User: The target is a DsbA family protein from an unclassified Streptomyces.

Target sequence: MNETNGTAVLDVWCDLQCPDCHRAEDDLRALAERFGAALEIRRRHFPLPGHRHALAAAQAAEEAYAQGKGDAYWTAVLARTGAVAKRGEAELLAVAREIGLDTDEVETALIDGRHLLAVDADHAEGQALGVTGTPTYLIDGERLDGGKSQAGLRERIVEIVERLLAERA

Starting binder: MISAEERRRRFARGIARAVLEKEGLDNEELREFAEEFFEENFYDEDGEFSYLLPFELRQELLAKLIEQIREREGR

The predicted pose of the binder on its target:
């Protein structure tokens, strides 16, 4: 269910090594600022096969959520996709340290794979809903493909959210 | 620094535990079975144990494990 009573839900499937997902963060920030608690933004994992470290990045992000700083970690990793591509887990742990996570626990989570099934569940759900690239948005049953162009996507999402909130008021 | 063998064992144990928890099944025999399954099957095309198996292959392996777990439980 993409909606809750009185709250609109936007799902976004992302790969943490994807530059388009990094660019999308401005839109997500603006949407969060505009709608506040009326819009729930759910970041969903879709690690692409061509990105060697995306699966590890997704698992580290899940551990960051468990430690209460998931959105900060997600944004910080996307801001340095080149460094992650070059350094892999070393860079993922450096980001964890910089934002104040328990980095030993992040490293342990990568070793024991504790978050792998959660990442795979997002991936599988995305595939079932027709996601083939990132970022891909889902709101009110409408899938919007941001991987080719971000033009107009924020405005379209605003239109949908405003309609949903007006219908449920 | 942990050895590659120890890292492999910890990964297999962690995934096995997660699968059994999701299936609502957990006992020492099933944990040992699932751990061995991952240690024996999580290898890439070069014959190396891989923590980064492609998603589709990983899903096939998980489905096989779940089927075998359910058969052992009489499901």
């Amino acid at each position: 269910m993409n909606e809750t009573n009185g709250t609109a839900v936007l799902d976004v499937w992302c790969d943490l090594q994807c530059p388009d997902c990094h660019r999308a963060e401005d839109d997500l920030r603006a949407l969060a600022e505009r709608f506040g608690a009326a819009l729930e933004i759910r970041r969903r994992h879709f690690p692409l096969p061509g990105h060697r470290h995306a699966l590890a990045a997704a698992q580290a992000a899940e551990e960051a959520y468990a430690q209460g700083k998931g959105d900060a970690y997600w944004t910080a990793v996307l801001a340095r996709t080149g460094a992650v591509a070059k350094r892999g887990e070393a860079e993922l742990l450096a980001v964890a340290r910089e934002i104040g996570l328990d980095t030993d626990e992040v490293e342990t989570a990568l070793i024991d794979g504790r978050h792998l099934l959660a990442v795979d569940a997002d991936h599988a759900e995305g595939q079932a809903l027709g996601v083939t690239g990132t970022p891909t948005y889902l709101i009110d049953g409408e899938r919007l493909d941001g991987g080719k162009s971000q033009a107009g996507l924020r405005e379209r999402i605003v239109e949908i959210v405003e309609r949903l909130l007006a219908e449920r008021a | 620094m942990i050895s590659a063998e120890e890292r492999r064992r910890r990964f297999a144990r962690g995934i096995a535990r997660a699968v059994l928890e999701k299936e609502g099944l957990d006992n020492e025999e099933l944990r040992e079975f699932a751990e061995e399954f991952f240690e024996e099957n999580f290898y890439d095309e070069d014959g190396e144990f891989s923590y980064l198996l492609p998603f589709e292959l990983r899903q096939e392996l998980l489905a096989k494990l779940i089927e075998q777990i359910r058969e052992r439980e009489g499901r």

All structures and effects on binding here are computed predictions, not laboratory measurements.

The first step pairs Ile15Val in the binder's helix 1 with Leu62Tyr in helix 3. Ile15 rests on target Gly113 and Leu116, while Leu62 only grazes target Leu117 and Asp120. What happens?

Reply: The pair is expected to enhance affinity, and this becomes the working design. Val15 keeps the same partners, while Tyr62 lies against Leu117 and Asp120 and hydrogen-bonds to the latter. Binder Phe11 also gains contact with target Gln59, and binder Val19 and Lys22 with Leu117. Tyrosine's reach and hydroxyl may help, but neither substitution is tested alone.

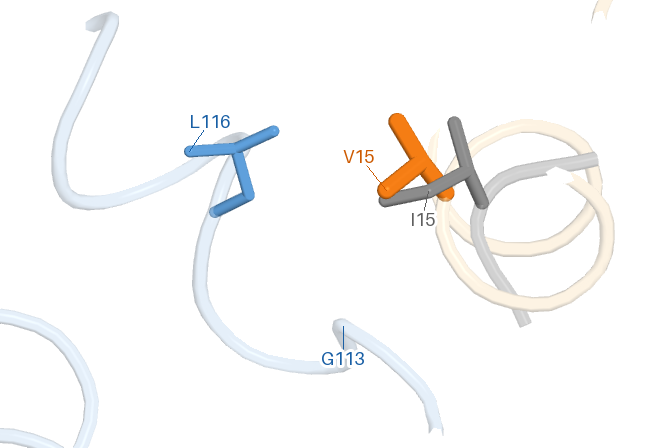
Ile15Val beside target Gly113 and Leu116, with the old side chain gray, the new one orange and target residues blue. Each close-up shows one of several predicted models, with close polar atoms joined by dashes; the description keeps to bonds found in a majority of the models.

User: Binder Phe11, in helix 1, sits against target Gln59, Gly113 and Leu116 and shares a backbone hydrogen bond with Ile111. Binder Val15 meets Gly113 and Leu116 too. What about Phe11Arg with Val15Gln?

Reply: Affinity is expected to fall sharply, so both are discarded. Arg11 hydrogen-bonds to the Ile111 backbone and touches target Asp112, while Gln15 only skims the surface. Binder Arg7 loses its salt bridge to target Glu89, and binder Phe42 leaves Leu116. Polar side chains probably cover this largely nonpolar patch poorly.

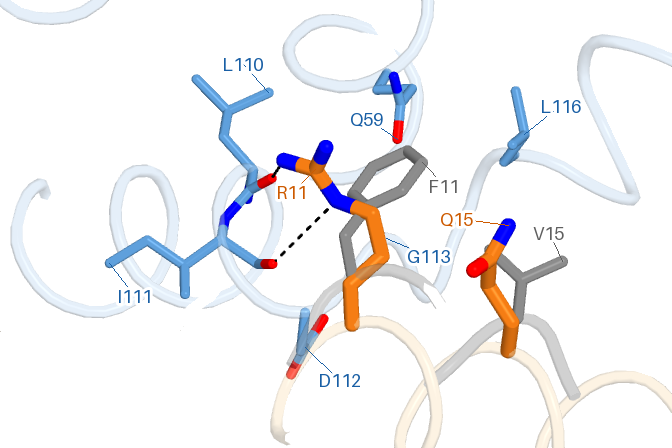
Phe11Arg and Val15Gln with target Gln59, Ile111, Asp112, Gly113 and Leu116.

User: Binder Lys22, in helix 1, leans on target Leu117. How does Lys22Ala fare?

Reply: It is expected to enhance affinity and joins Val15 and Tyr62 in the working design. Ala22 hardly reaches Leu117, so contacts do not explain the gain. Alanine may favor the helix, or spare a flexible, charged side chain from being confined beside leucine.

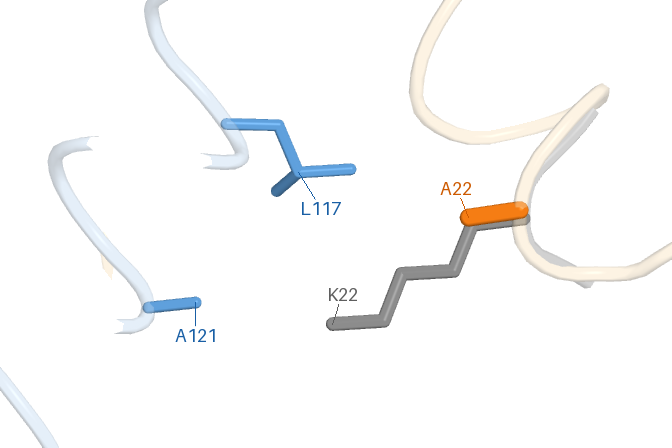
Lys22Ala near target Leu117 and Ala121.

User: A turn away, binder Ala18 brushes target Arg114 and Leu117. What does Ala18Ser do?

Reply: Expected affinity is about the same, and Ala18 stays. Ser18 hydrogen-bonds to the Arg114 backbone and rests on Leu117. The new bond may only repay the cost of taking water away from the hydroxyl.

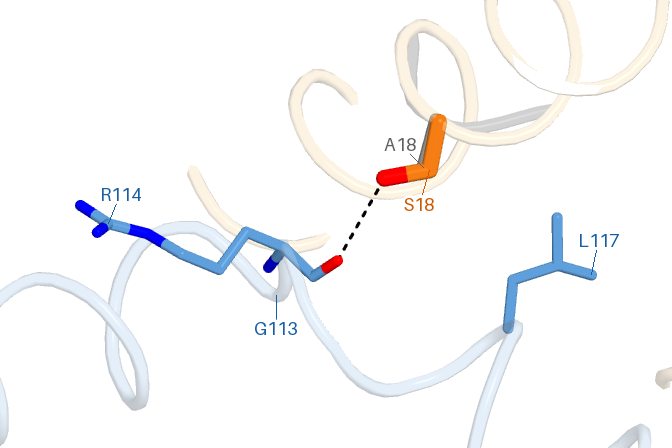
Ala18Ser with target Gly113, Arg114 and Leu117.

User: Binder Arg7, in helix 1, forms a salt bridge with target Glu89 and lies against Ile111. And Arg7Tyr?

Reply: This is expected to reduce affinity greatly, so Arg7 remains. Tyr7 still meets Ile111, but the salt bridge goes, as does binder Phe11's contact with target Gln59. A neutral ring apparently cannot replace the charge pair.

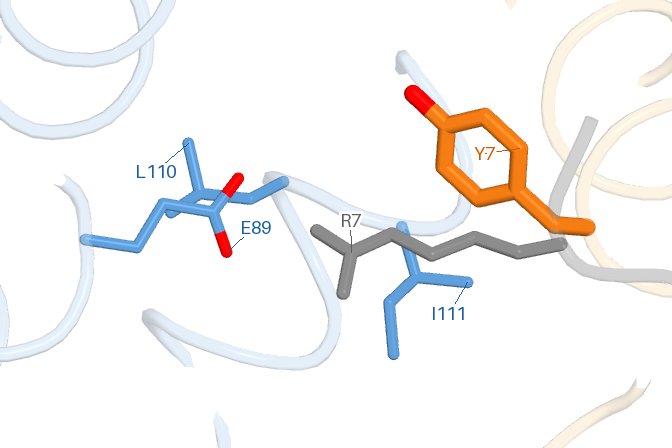
Arg7Tyr with target Glu89, Leu110 and Ile111.

User: The next step combines Glu35Ile in the binder's helix 2 with Tyr51Ser in strand 2. Neither original residue touches the target consistently. What is predicted?

Reply: A large reduction in affinity, and the pair is dropped. The new residues make no lasting contact either, though binder Phe11 loses target Gln59. The contacts explain little here; the substitutions may disturb the fold supporting the interface.

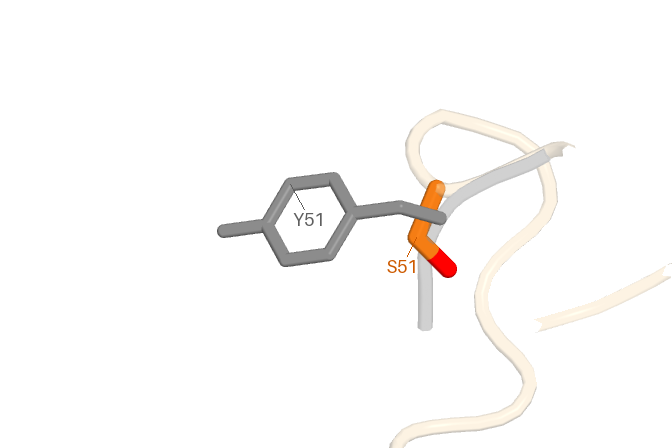
Tyr51Ser, with no target residue close enough to draw.

User: Binder Leu57 and Ile69, in helix 3, also lack stable target contacts. What comes of Leu57Lys with Ile69Leu?

Reply: Affinity is expected to stay roughly level, and the working design is unchanged. Neither replacement engages the target, which may be why the pair is tolerated.

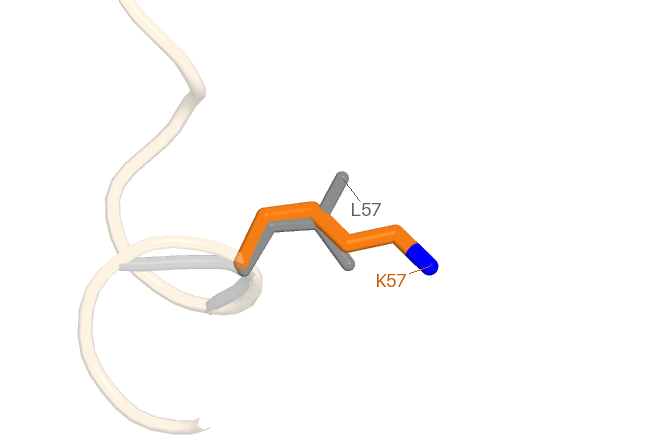
Leu57Lys, with no target residue within drawing range.

User: Binder Arg58, in helix 3, makes a salt bridge with target Asp120. What follows from Arg58Met?

Reply: Expected affinity drops steeply, so Arg58 is kept. The binder can no longer be placed reliably on the target. Methionine is long but uncharged, which suggests that the charge pair helps anchor the complex.

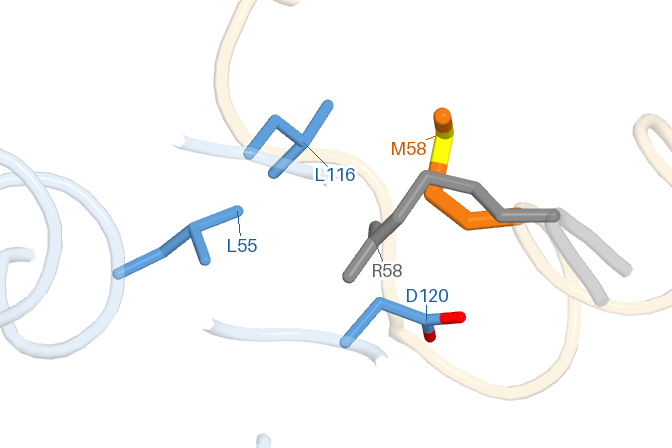
Arg58Met with target Leu55, Leu116 and Asp120.

User: What about Phe11Leu alone, replacing the binder ring that covers target Gln59, Gly113 and Leu116?

Reply: It is expected to reduce affinity and is not adopted. Leu11 makes only glancing contact with target Ile111, Asp112, Gly113 and Leu116, although binder Arg10 now reaches Asp112. Being hydrophobic seems insufficient without the ring's broad face.

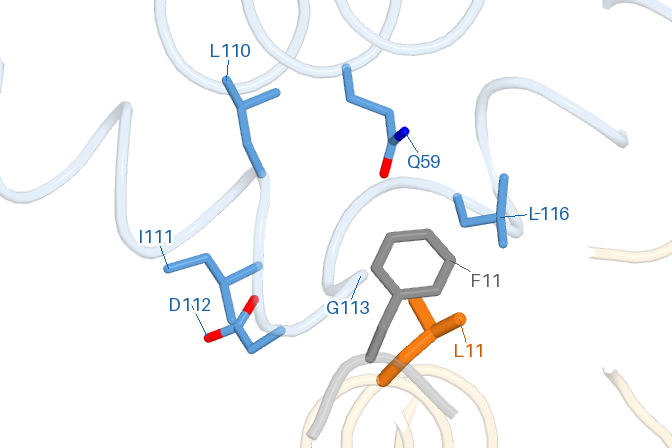
Phe11Leu with target Gln59, Ile111, Asp112, Gly113 and Leu116.

User: In helix 3, binder Phe55 lies across target Asp120, His123 and Ala124, and binder Gln59 lightly touches Asp120 and Ala124. How do Phe55Tyr and Gln59Asn fare?

Reply: Together they are expected to reduce affinity greatly, so neither is kept. Tyr55 retains the ring's contacts and adds a hydrogen bond to the Ala124 backbone, but Asn59 has no consistent partner, and binder Glu56 loses its hydrogen bond to target Gln127. The losses may outweigh the added bond, though the two substitutions' effects cannot be separated.

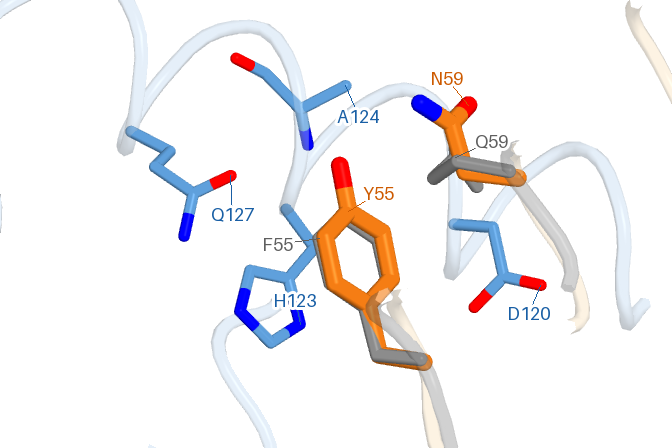
Phe55Tyr and Gln59Asn with target Asp120, His123, Ala124 and Gln127.

User: Binder Gly14, in helix 1, just grazes target Asp112. What if Gly14Leu accompanies Arg58Met, at the position paired with target Asp120?

Reply: A large loss of affinity is expected, and both are set aside. No dependable arrangement of the complex emerges. Arg58Met does that alone, so this step says little about Leu14.

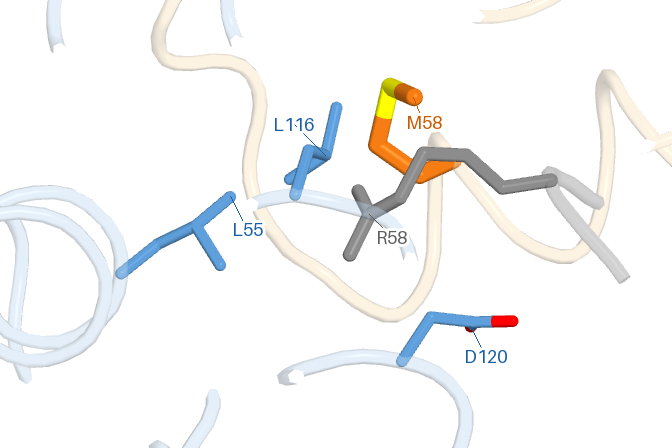
Arg58Met near target Leu55, Leu116 and Asp120.

User: And Phe11Ala, where the binder meets target Gln59, Gly113 and Leu116?

Reply: That is expected to reduce affinity severely, so Phe11 stays. Ala11 scarcely reaches target Ile111, Asp112 and Gly113. Binder Arg10 and Phe55 pick up target Asp112 and Gln127 respectively, while binder Glu56 loses its bond to Gln127. Alanine fares worse than leucine, plausibly because it leaves more of the patch uncovered.

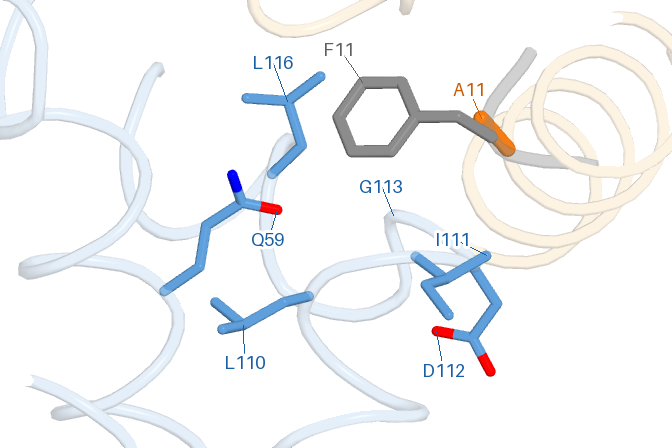
Phe11Ala with target Gln59, Ile111, Asp112, Gly113 and Leu116.

User: Suppose Phe11Tyr changes that same ring, alongside Ala22Leu, where the binder brushes target Leu117?

Reply: Affinity is expected to be much lower, and the working design stands. Tyr11 keeps target Gly113 and Leu116 and hydrogen-bonds to target Gln59, but lacks the backbone bond to Ile111. Leu22 settles against Leu117. The hydroxyl may displace the ring, or bulk at position 22 may be unfavorable; this step cannot tell which.

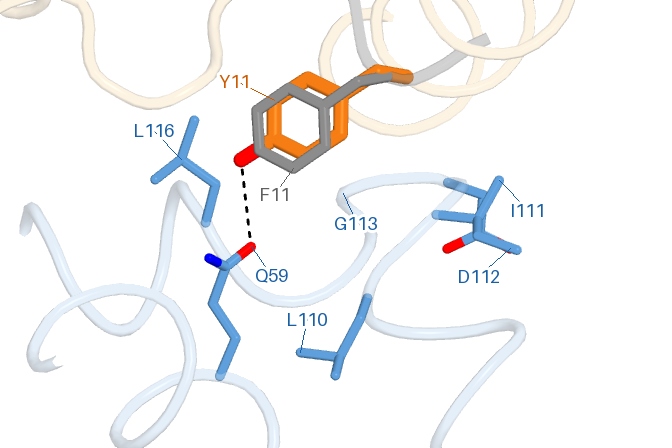
Phe11Tyr with target Gln59, Ile111, Gly113 and Leu116.

User: The binder's own Gln59 makes faint contact with target Asp120 and Ala124. What does Gln59Leu give?

Reply: It is expected to reduce affinity, so glutamine remains. Leu59 rests on Ala124, while binder Phe11 loses contact with target Gln59. A polar side chain may suit the neighborhood of Asp120 better, or leucine may subtly alter how the binder sits.

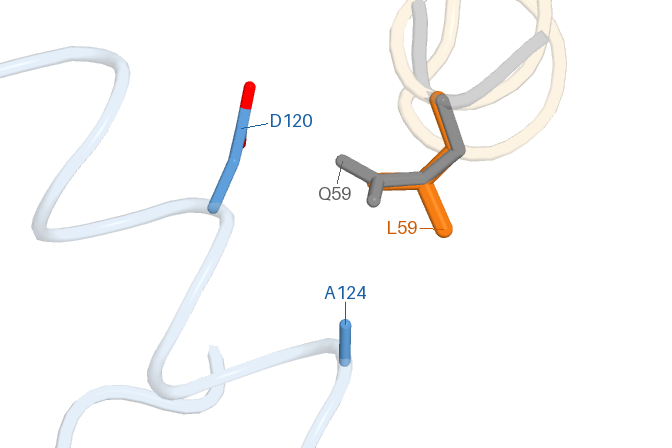
Gln59Leu beside target Asp120 and Ala124.

User: Binder Phe55 covers target Asp120, His123 and Ala124, and binder Arg58 pairs with Asp120. What about Phe55Lys with Arg58Gln?

Reply: The expected reduction in affinity is large, and neither carries forward. The binder's placement becomes too uncertain to assign contacts. Losing the charge at position 58 could suffice, judging from Arg58Met, so the cost of losing the ring is unknown.

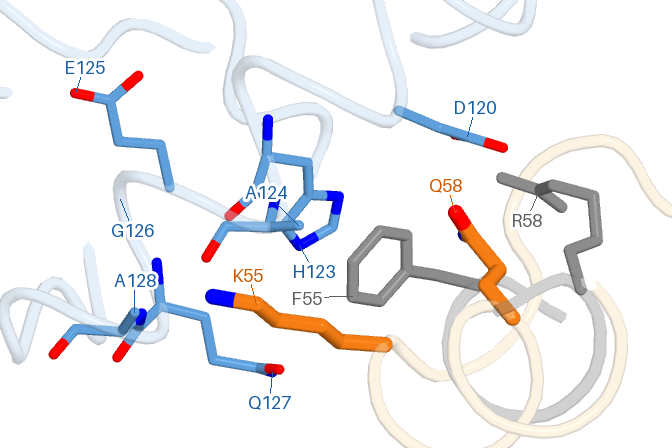
Phe55Lys and Arg58Gln, laid onto the earlier design's pose, with target Asp120 and His123 through Ala128.

User: Binder Ala4 in helix 1 and Glu29 in helix 2 have no regular target partners. How do Ala4Lys and Glu29Asp turn out?

Reply: They are expected to reduce affinity sharply and are left out. Neither new residue holds a target contact, yet binder Phe11 loses both target Gln59 and its backbone bond to Ile111, while binder Phe55 gains target Gln127. An indirect effect on helix 1 is possible, but the cause is unclear.

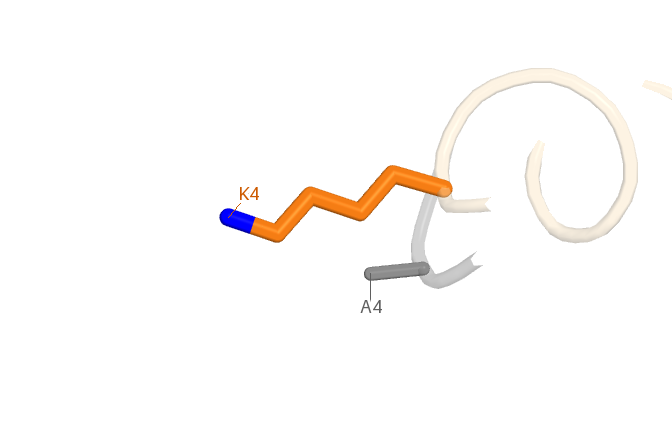
Ala4Lys, with the old binder laid onto the new pose and no target residue near enough to draw.

User: What does Arg7Val do, given binder Arg7's contacts with target Glu89 and Ile111?

Reply: Expected affinity falls a long way, so arginine is retained. Val7 touches Ile111 but cannot form the salt bridge. As with tyrosine, preserving the nonpolar contact is not enough, which points to the charge.

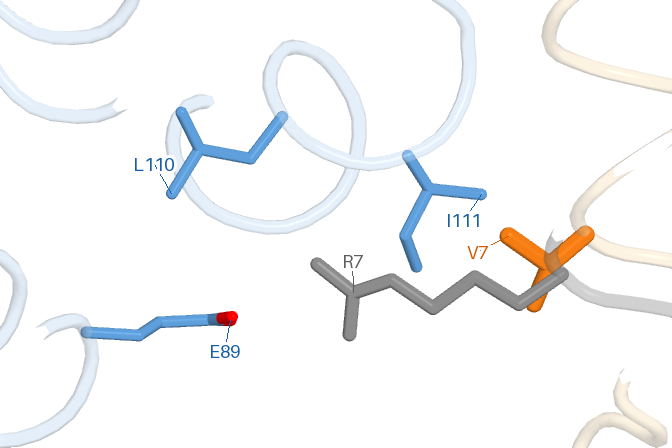
Arg7Val with target Glu89, Leu110 and Ile111.

User: And Arg58Phe, at the binder's salt bridge to target Asp120?

Reply: It is expected to reduce affinity greatly and is not kept. Phe58 lies against target Leu116, Leu117 and Asp120, and the binder shifts. Its Phe55 gains target Pro47, Leu55 and Val119, while its Phe11, Val15 and Phe42 lose target Gln59, Gly113 and Leu116 respectively. The new packing apparently cannot make up for the lost charge pair and the disrupted contacts.

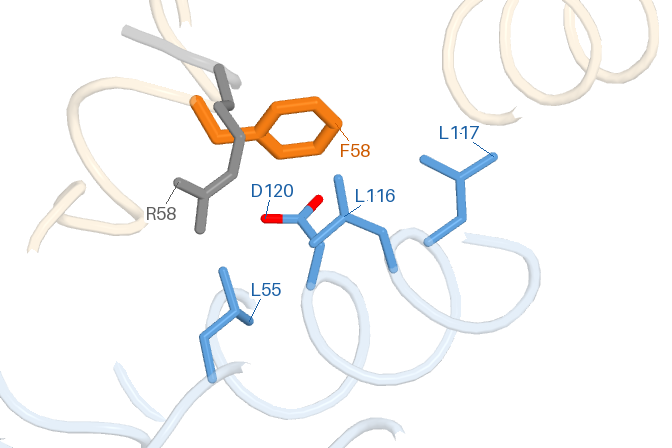
Arg58Phe with target Leu55, Leu116, Leu117 and Asp120.

User: Which design is best overall?

Reply: The working design carrying Ile15Val, Lys22Ala and Leu62Tyr. Together these are expected to enhance affinity greatly over the start, and the interface is predicted with confidence.

Final binder: MISAEERRRRFARGVARAVLEAEGLDNEELREFAEEFFEENFYDEDGEFSYLLPFELRQELYAKLIEQIREREGR

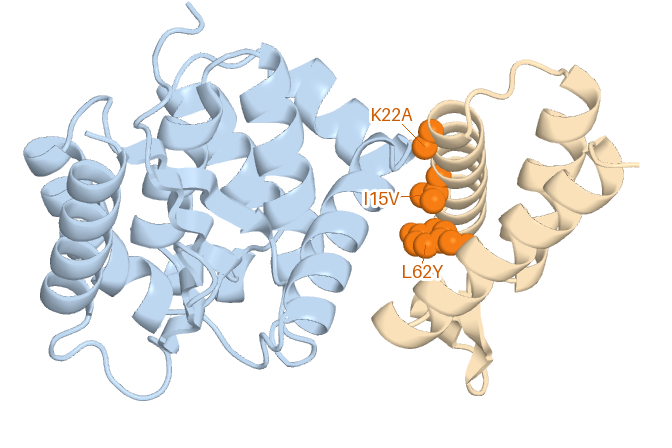
The whole final complex, with the target pale blue, the binder pale orange and side chains that differ from the start as orange spheres.

User: What does this target want from a binder?

Reply: The predictions favor nonpolar packing held by two salt bridges, from binder Arg7 to target Glu89 and from binder Arg58 to target Asp120. Every variant with a neutral residue at either binder position has far lower predicted affinity.

Around target Gly113 and Leu116, they favor phenylalanine at binder position 11, accompanied by Val15 and the loop residue Phe42. Target Leu117 is met by binder Val19 and Tyr62, which also hydrogen-bonds to Asp120, though Tyr62 and Val15 are supported only as a pair. At binder position 22, small alanine is preferred to lysine, and at 59, glutamine to leucine. Binder Phe55 against target His123 and Ala124, and binder Glu56 bonded to target Gln127, extend the interface, but neither is tested alone.

The predictions argue against removing either anchoring arginine, shrinking the ring at position 11, or making positions 11 and 15 polar together. They also caution against counting on an extra hydrogen bond to help, or assuming that residues outside the interface are free to change.